Fitting a Minibinder to a Streptomyces Tail Assembly Chaperone

Carboxylate groups on a protein surface are well solvated, and a partner that covers them must make up for the water it displaces. Nonpolar side chains shed water readily but need a close fit. The site considered here, on a tail assembly chaperone from Streptomyces, posed both problems, because an aspartate-rich loop lay beside a partly hydrophobic helix. The binder was a helical miniprotein of 83 residues.

Target sequence: MSKPNKKRYILAEVRGQYAEAVGGEDVTFEGPGGVEYTMPHPLFAPKEWKEAVDAADDDEGQARAMLGEEQWATFEAAGGDPTDMVLLNMALREDMQGSLKNGRPTRSSTSSGGTRKR

Starting binder: GMEFLEPFNLRDLRFFIRFVRRARRHKETPDGRAFVIKTIDYAPTPEAARAAKRIAKAVFGDPANIPVYEAKAMQLIREKEAQ

Modelled complex:
């Protein structure tokens, strides 16, 4: 039986700790053509972004939703492969899992985490 | 059968559509199949993950199952969108 938790939690502060542990709420990466791309980190993205990604019928649609129309046009024109966006999404998720090792956020750690059993 | 897909919501069914289409695109190489299998870890729920494992067994065991599973998942999506 656990003790009552004496610590008060503030949702914005909790979110900030998790975001800091994964390097921020936005992701910047170098993609095809040496071009820099930016998107929200999938775990902190706005509801509309998450819904668009989840509503896609294939990996191309998913990559398009992740990048938005303008960046997708650039990505596609440079020969970008939507599979690489799926791989990036997985890598970001694994970094998050490693940063939350033992169920708590860390400020600067990145590592692979195991799959939860269920 | 494919009756095990019927209880899933739209989010899960769209995950299955992407999964089946991903399998179609990557079925020809061991690395491609491994990539597809790895994406199961990112299913929306444990129940969806178990279903995706069952789909993977079917479609990688016989590629003729790919259009069959795709058609069933799309049918269920259309039915739920009409509700």
């Amino acid at each position: 039986m656990s003790k009552p938790n004496k610590k008060r939690y503030i949702l914005a502060e909790v979110r900030g700790q998790y975001a800091e542990a994964v390097g921020g709420e936005d992701v910047t990466f170098e993609g095809p053509g040496g071009v820099e791309y930016t998107m929200p980190h999938p775990l902190f993205a706005p509801k509309e972004w998450k819904e668009a990604v989840d509503a896609a019928d294939d990996d191309e649609g998913q990559a398009r939703a992740m990048l938005g129309e303008e960046q997708w046009a650039t990505f596609e024109a440079a020969g970008g492969d939507p599979t690489d966006m799926v791989l990036l999404n997985m890598a970001l998720r694994e970094d998050m899992q490693g940063s939350l090792k033992n169920g708590r956020p860390t400020r600067s750690s990145t590592s692979s985490g195991g799959t939860r059993k269920r | 059968g494919m009756e095990f897909l019927e209880p899933f919501n739209l989010r899960d069914l769209r995950f299955f559509i992407r999964f089946v289409r991903r399998a179609r695109r990557h079925k020809e190489t061991p690395d491609g199949r491994a990539f597809v299998i790895k994406t199961i870890d990112y299913a929306p729920t444990p129940e969806a993950a178990r279903a995706a494992k069952r789909i993977a067994k079917a479609v990688f065991g016989d590629p003729a199952n790919i259009p069959v599973y795709e058609a069933k998942a799309m049918q269920l999506i259309r039915e739920k969108e009409a509700q």

All structures and binding effects described here were predicted by computation, and none was measured in an experiment.

In the starting model, helix 1 of the binder faced the target's loop of Ala56, Asp57 and Asp58 and reached as far as target Asp81 and Thr83. Helix 2 of the binder lay against the target helix bearing Val86, Leu87 and Met90. Each mutant was made from, and compared with, the best design so far, called the template. All swaps refer to binder residues.

1. The swap R22L put leucine in place of Arg22, a helix 1 residue that formed a salt bridge with target Asp59. The mutant was predicted to bind far worse, and the template was kept. No reliable arrangement of the complex emerged, so new contacts could not be assigned. Leucine cannot pair with a carboxylate, and the loss of that pairing was the likely cause.

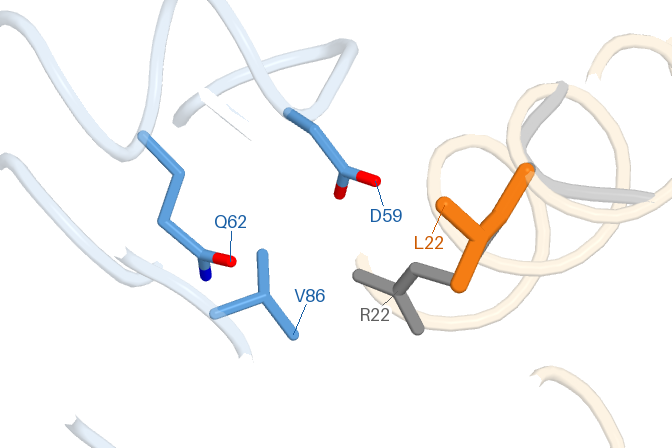
R22L overlaid on the template's pose, with the old side chain in gray, the new one in orange, and target Asp59, Gln62 and Val86 in blue. The close-ups each come from a single predicted structure, whose polar contacts are dashed; only those that persist from model to model count as bonds in the text.

2. R18I was combined with D41S. Arg18, in helix 1, hydrogen-bonded to the target backbone at Asp54 and Ala56 and lay against Ala56, Asp57, Asp58 and Gln62. Binder Asp41, in helix 2, had no lasting contact with the target. Predicted binding was far weaker, and the binder could not be placed with confidence. Isoleucine has no side-chain hydrogen-bond donor, which offered an explanation, although the effects of the swaps could not be separated.

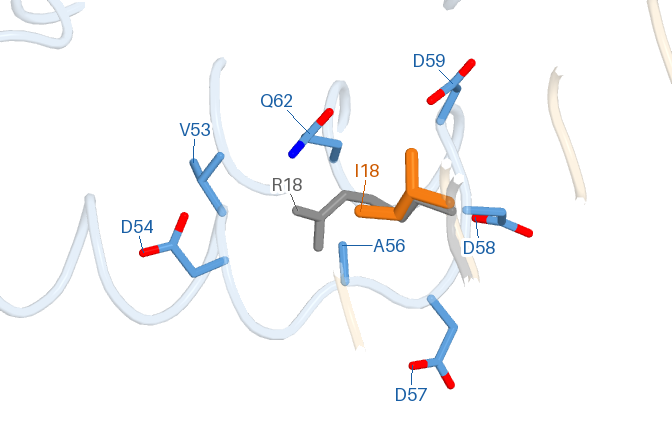
R18I overlaid on the template's pose, near target Asp54, Ala56, Asp57, Asp58 and Gln62.

3. R14Y and R22I both altered helix 1. Arg14 touched target Ala55 and paired with Asp57, while binder Arg22 paired with target Asp59. This mutant was predicted to bind much worse and had no well-defined position on the target. Since replacing Arg22 alone had already been costly, the result said little about tyrosine at position 14.

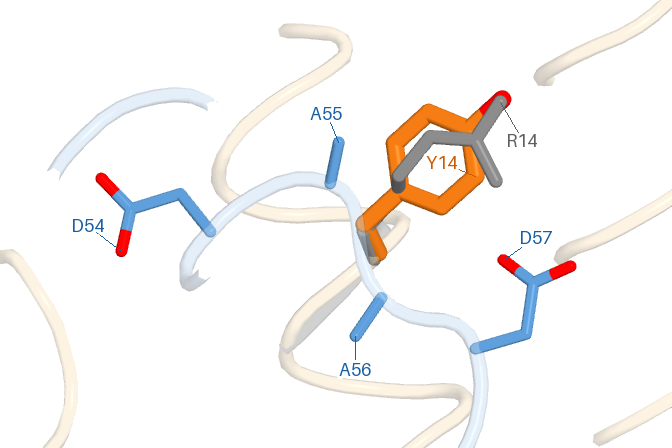
R14Y superimposed on the template's pose, beside target Asp54, Ala55, Ala56 and Asp57.

4. R14V, made alone, replaced the arginine that met target Ala55 and Asp57. Predicted binding became far weaker, with no dependable model of the complex. Valine is short, branches close to the backbone and is a mediocre helix former. It may therefore have given up the salt bridge without covering Ala55 or supporting the helix in return.

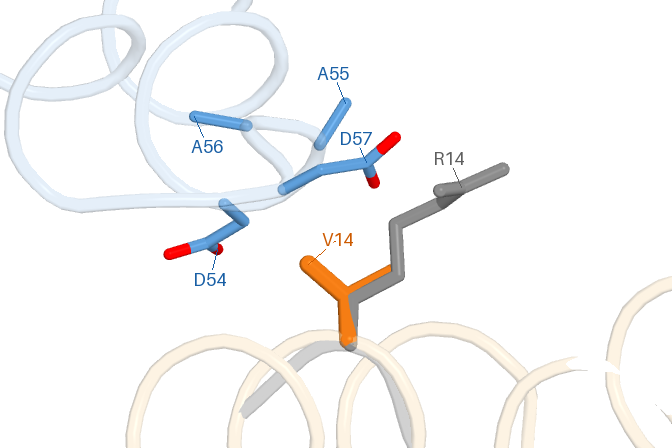
R14V on the template's pose, with target residues Asp54 through Asp57.

5. In helix 2, Y42E replaced a tyrosine that rested on target Met90 and Arg93 and hydrogen-bonded to Glu94. The mutant was predicted to bind far worse, and its placement was uncertain. Glutamate lacks the broad face of an aromatic ring, and it would probably have brought a negative charge close to that of target Glu94.

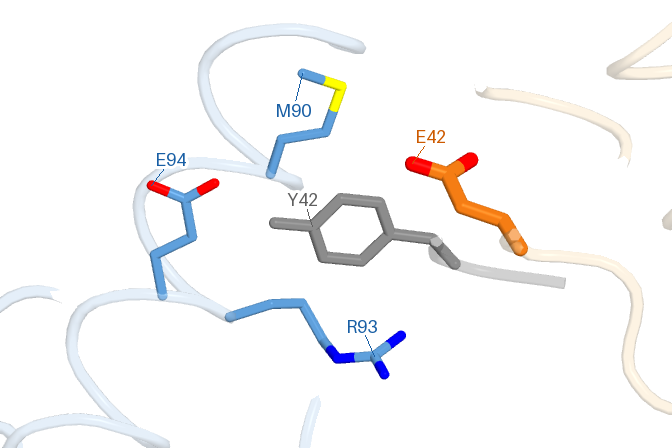
Y42E overlaid on the template's pose, next to target Met90, Arg93 and Glu94.

6. I17L exchanged Ile17, which lay against target Asp57 from helix 1, for its isomer. Predicted binding was far stronger, and this mutant became the template. Leu17 still touched Asp57, and binder Arg14, about a turn away, gained a hydrogen bond to the backbone of target Ala55. Leucine branches farther from the main chain than isoleucine and suits a helix better, so it may have let this segment settle more favorably against the target.

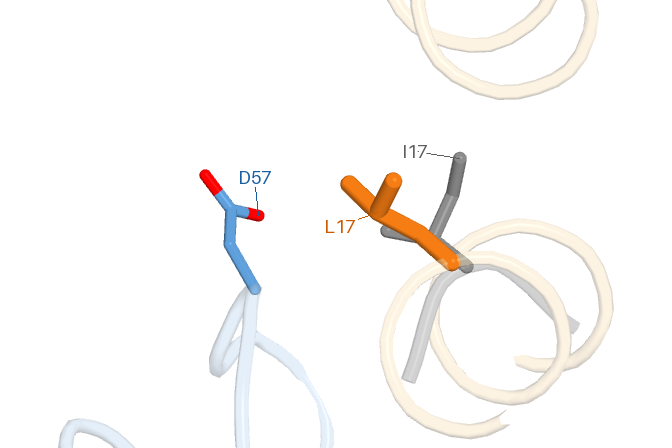
I17L beside target Asp57.

7. E3D shortened Glu3, a loop residue near the binder's amino terminus that made no persistent contact with the target. The mutant was predicted to bind far worse, and the swap was dropped. Asp3 did not engage the target either, so the contacts left this result unexplained.

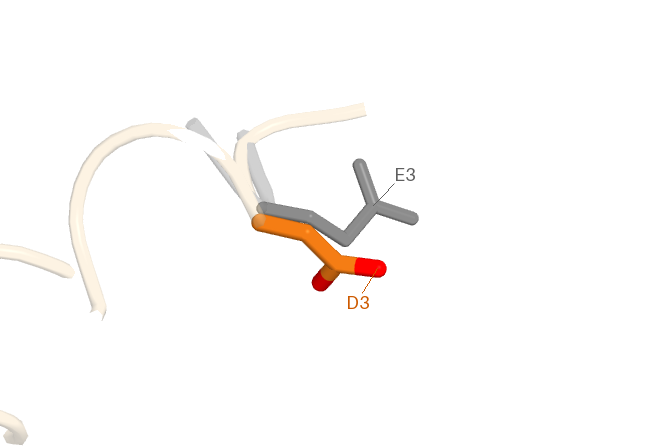
E3D, with no target residue near enough to be drawn.

8. R14A replaced Arg14, which now touched target Ala55, hydrogen-bonded to its backbone and paired with Asp57. Much weaker predicted binding followed, without a trustworthy bound arrangement. Alanine favors helices, so poor helix formation was unlikely to be the common fault of alanine and valine here. More plausibly, both were too short to fill the space against the target.

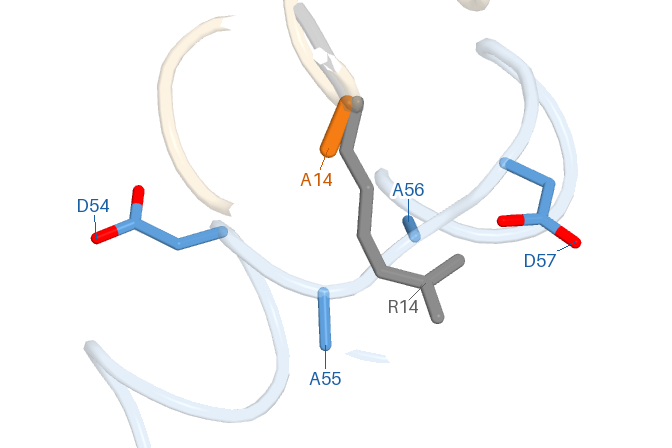
R14A superimposed on the template's pose, near target Ala55 and Asp57.

9. R11Y and R18N were made together in helix 1. Arg11 leaned on target Asp54, and binder Arg18 lay along the acidic loop, hydrogen-bonded to the target backbone. The pair was predicted to bind far worse, and no clear binding mode appeared. Asparagine can donate hydrogen bonds, but it has neither the reach nor the charge of arginine. That may have mattered, though the share due to Tyr11 was unknown.

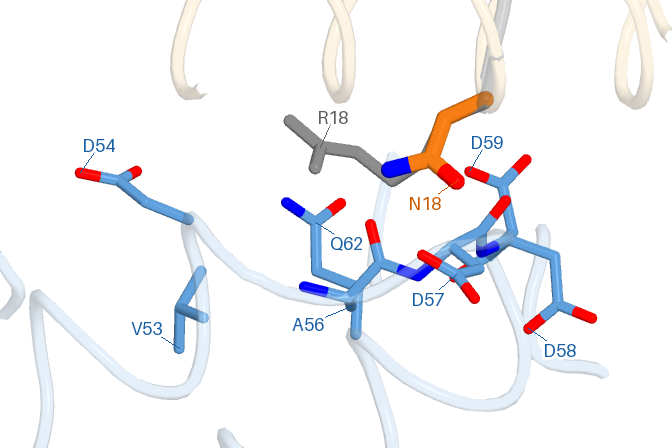
R18N on the template's pose, among target Asp54, Ala56, Asp57, Asp58 and Gln62.

10. R18P and F35D changed both contacting helices. Arg18 met the target's acidic loop, while Phe35, in helix 2, nestled against target Thr83, Val86 and Leu87. Predicted binding was far weaker, and the complex was poorly defined. Proline tends to break a helix, and aspartate is ill suited to a nonpolar surface, so either swap could have been responsible.

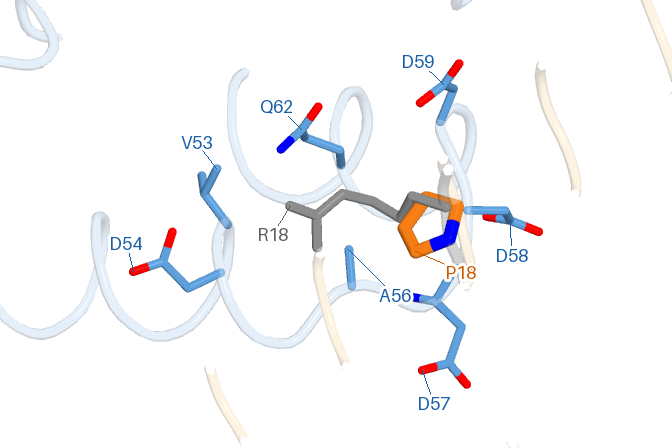
R18P overlaid on the template's pose, near target Asp54 and Ala56 through Asp59.

11. F35D was next made alone, replacing the ring that covered target Thr83, Val86 and Leu87. This mutant too was predicted to bind far worse and could not be reliably positioned. The swap was thus damaging even with binder Arg18 intact. It probably removed hydrophobic contact while offering a carboxylate to a patch with no charge to balance it.

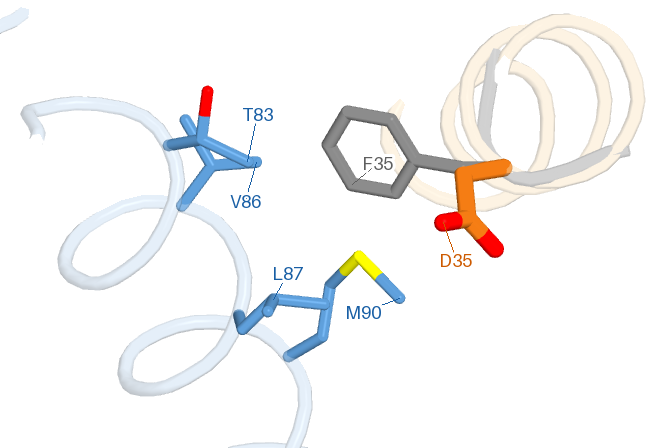
F35D on the template's pose, facing target Thr83, Val86, Leu87 and Met90.

12. R18Y and Y42W replaced the arginine along the target's acidic loop and the tyrosine that met target Met90, Arg93 and Glu94. Predicted binding was much weaker, with no credible placement of the binder. Tyrosine could hardly mimic a guanidinium group, and tryptophan is bulkier than the residue it replaced and lacks its hydroxyl. The loss could not be assigned to either swap alone.

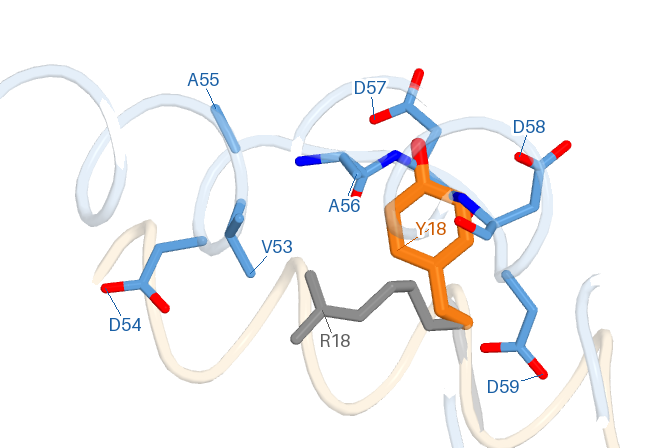
R18Y superimposed on the template's pose, with target residues Val53 through Asp59.

13. D31E and I40A changed Asp31 and Ile40 in helix 2, neither of which was in regular contact with the target. The mutant was predicted to bind better and became the template, carrying both swaps along with I17L. Neither Glu31 nor Ala40 formed a lasting contact, so the interface gave no direct explanation. A change in the binder's own helix stability or packing was possible, but neither swap could be credited separately.

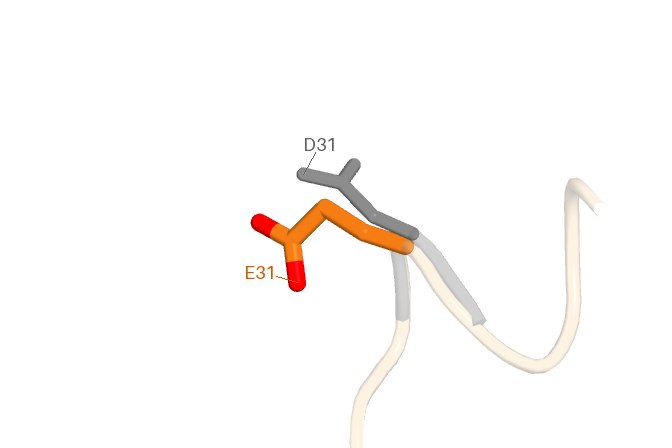
D31E, with no target residue within drawing distance.

14. R22L and R25K altered helix 1, where Arg22 touched and paired with target Asp59, and binder Arg25 formed a salt bridge with target Asp81. Far weaker binding was predicted, and the bound geometry was unresolved. R22L had been harmful alone and could have accounted for the result. Whether lysine, which retains the positive charge, could serve at position 25 remained open.

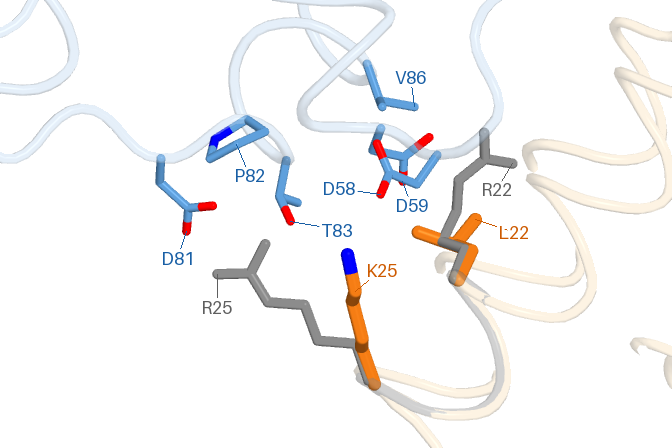
R25K and R22L overlaid on the template's pose, near target Asp58, Asp59, Asp81 and Thr83.

15. A34E introduced an acid at Ala34, a helix 2 position without a sustained target contact. Predicted binding was essentially unchanged, and the template was retained. Glu34 also stayed clear of the target, which probably explained why a negative charge was tolerated here but not at neighboring position 35.

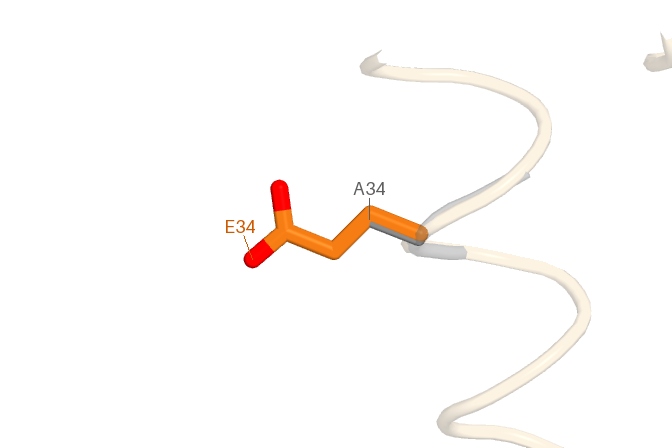
A34E, with no target residue close enough to be shown.

16. R18M and R22E replaced the arginines that engaged, respectively, the target backbone around the acidic loop and the side chain of target Asp59. The mutant was predicted to bind far worse and found no definite position. Methionine is long but cannot donate the same hydrogen bonds, and glutamate would be expected to repel Asp59. Both may have contributed.

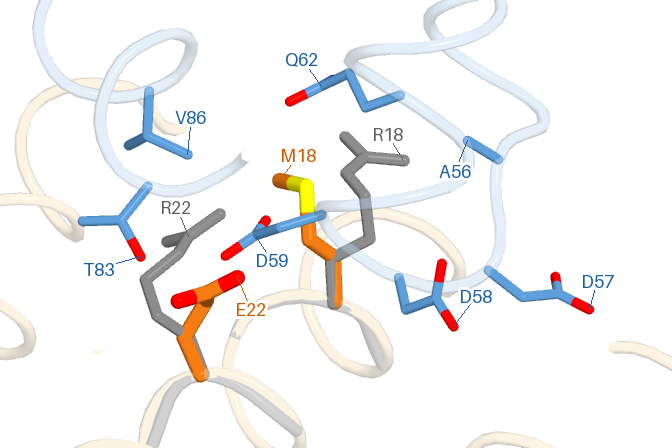
R18M and R22E on the template's pose, beside target Ala56 through Asp59 and Gln62.

17. R18V changed only Arg18, with its hydrogen bonds to the backbone of target Asp54 and Ala56 and its contacts along the loop and with Gln62. Predicted binding was far weaker. In the modelled complex, Val18 still touched target Asp57 and Asp58, but the hydrogen bonds and the contacts with Ala56 and Gln62 were gone. This suggested that merely touching the loop was insufficient, and that the position called for arginine's combination of length, charge and donor groups.

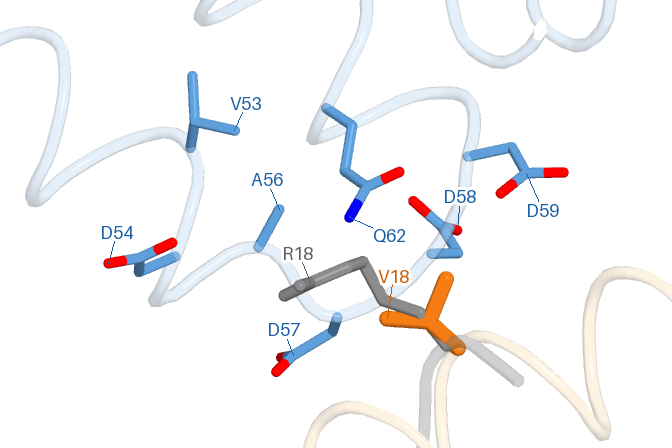
R18V among target Asp54, Ala56, Asp57, Asp58 and Gln62.

18. R14L placed leucine where Arg14 touched target Ala55, bonded to its backbone and paired with Asp57. The mutant was predicted to bind about as well as the template, which was kept. Leu14 preserved the contact with Ala55 but lost the polar interactions, while binder Arg21 gained a salt bridge to target Asp57. Leucine may have supplied bulk that valine and alanine lacked, with Arg21 taking over the charge pairing. Those smaller residues had been tried on earlier templates, however, so the comparison was imperfect.

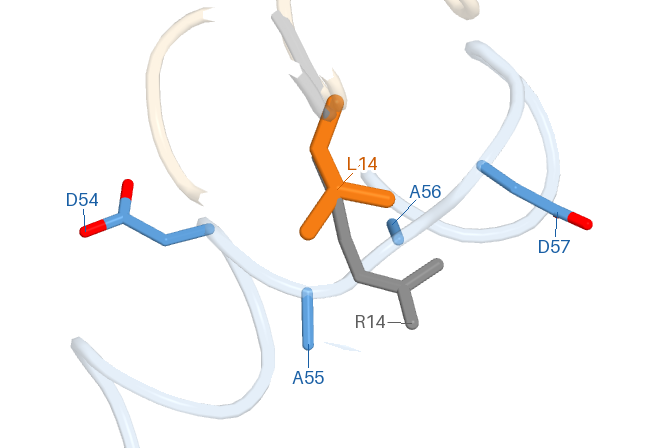
R14L beside target Asp54, Ala55, Ala56 and Asp57.

The best design overall was mutant 13, which carried I17L, D31E and I40A. It was predicted to bind far better than the starting binder, and its interface was modelled with confidence.

Final binder: GMEFLEPFNLRDLRFFLRFVRRARRHKETPEGRAFVIKTADYAPTPEAARAAKRIAKAVFGDPANIPVYEAKAMQLIREKEAQ

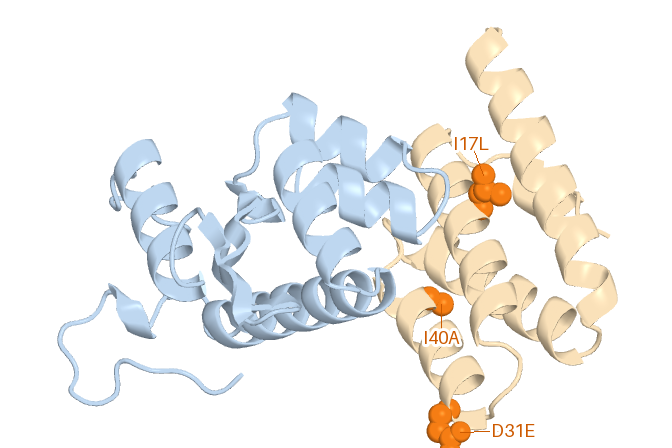
The whole final complex, with the target in pale blue, the binder in pale orange, and the side chains changed by I17L, D31E and I40A as orange spheres.

Taken together, the predictions favored a binder that presented arginines to the target's acidic region and aromatic rings to the adjacent helix. On binder helix 1, the clearest preferences were for Arg18, which reached the target backbone at Asp54 and Ala56, and for Arg22, which paired with target Asp59. Position 14 appeared to need a side chain large enough to cover target Ala55, with arginine and leucine both serving, and position 17 strongly favored leucine over isoleucine. Binder Arg11, Arg21, Arg25 and His26 made polar contacts with target Asp54, Asp57, Asp81 and Thr83, respectively, although none was varied alone.

On binder helix 2, the predictions favored Phe35 against target Thr83, Val86 and Leu87, and Tyr42 against target Met90 and Arg93, with a hydrogen bond to Glu94. Outside the direct contacts, they preferred binder Glu31 and Ala40 as a pair and Glu3 over aspartate, for reasons that remained unclear. The changes they argued against were replacing the arginine at position 18 or 22, shrinking position 14 to valine or alanine, and putting an acid in place of the ring at position 35 or 42.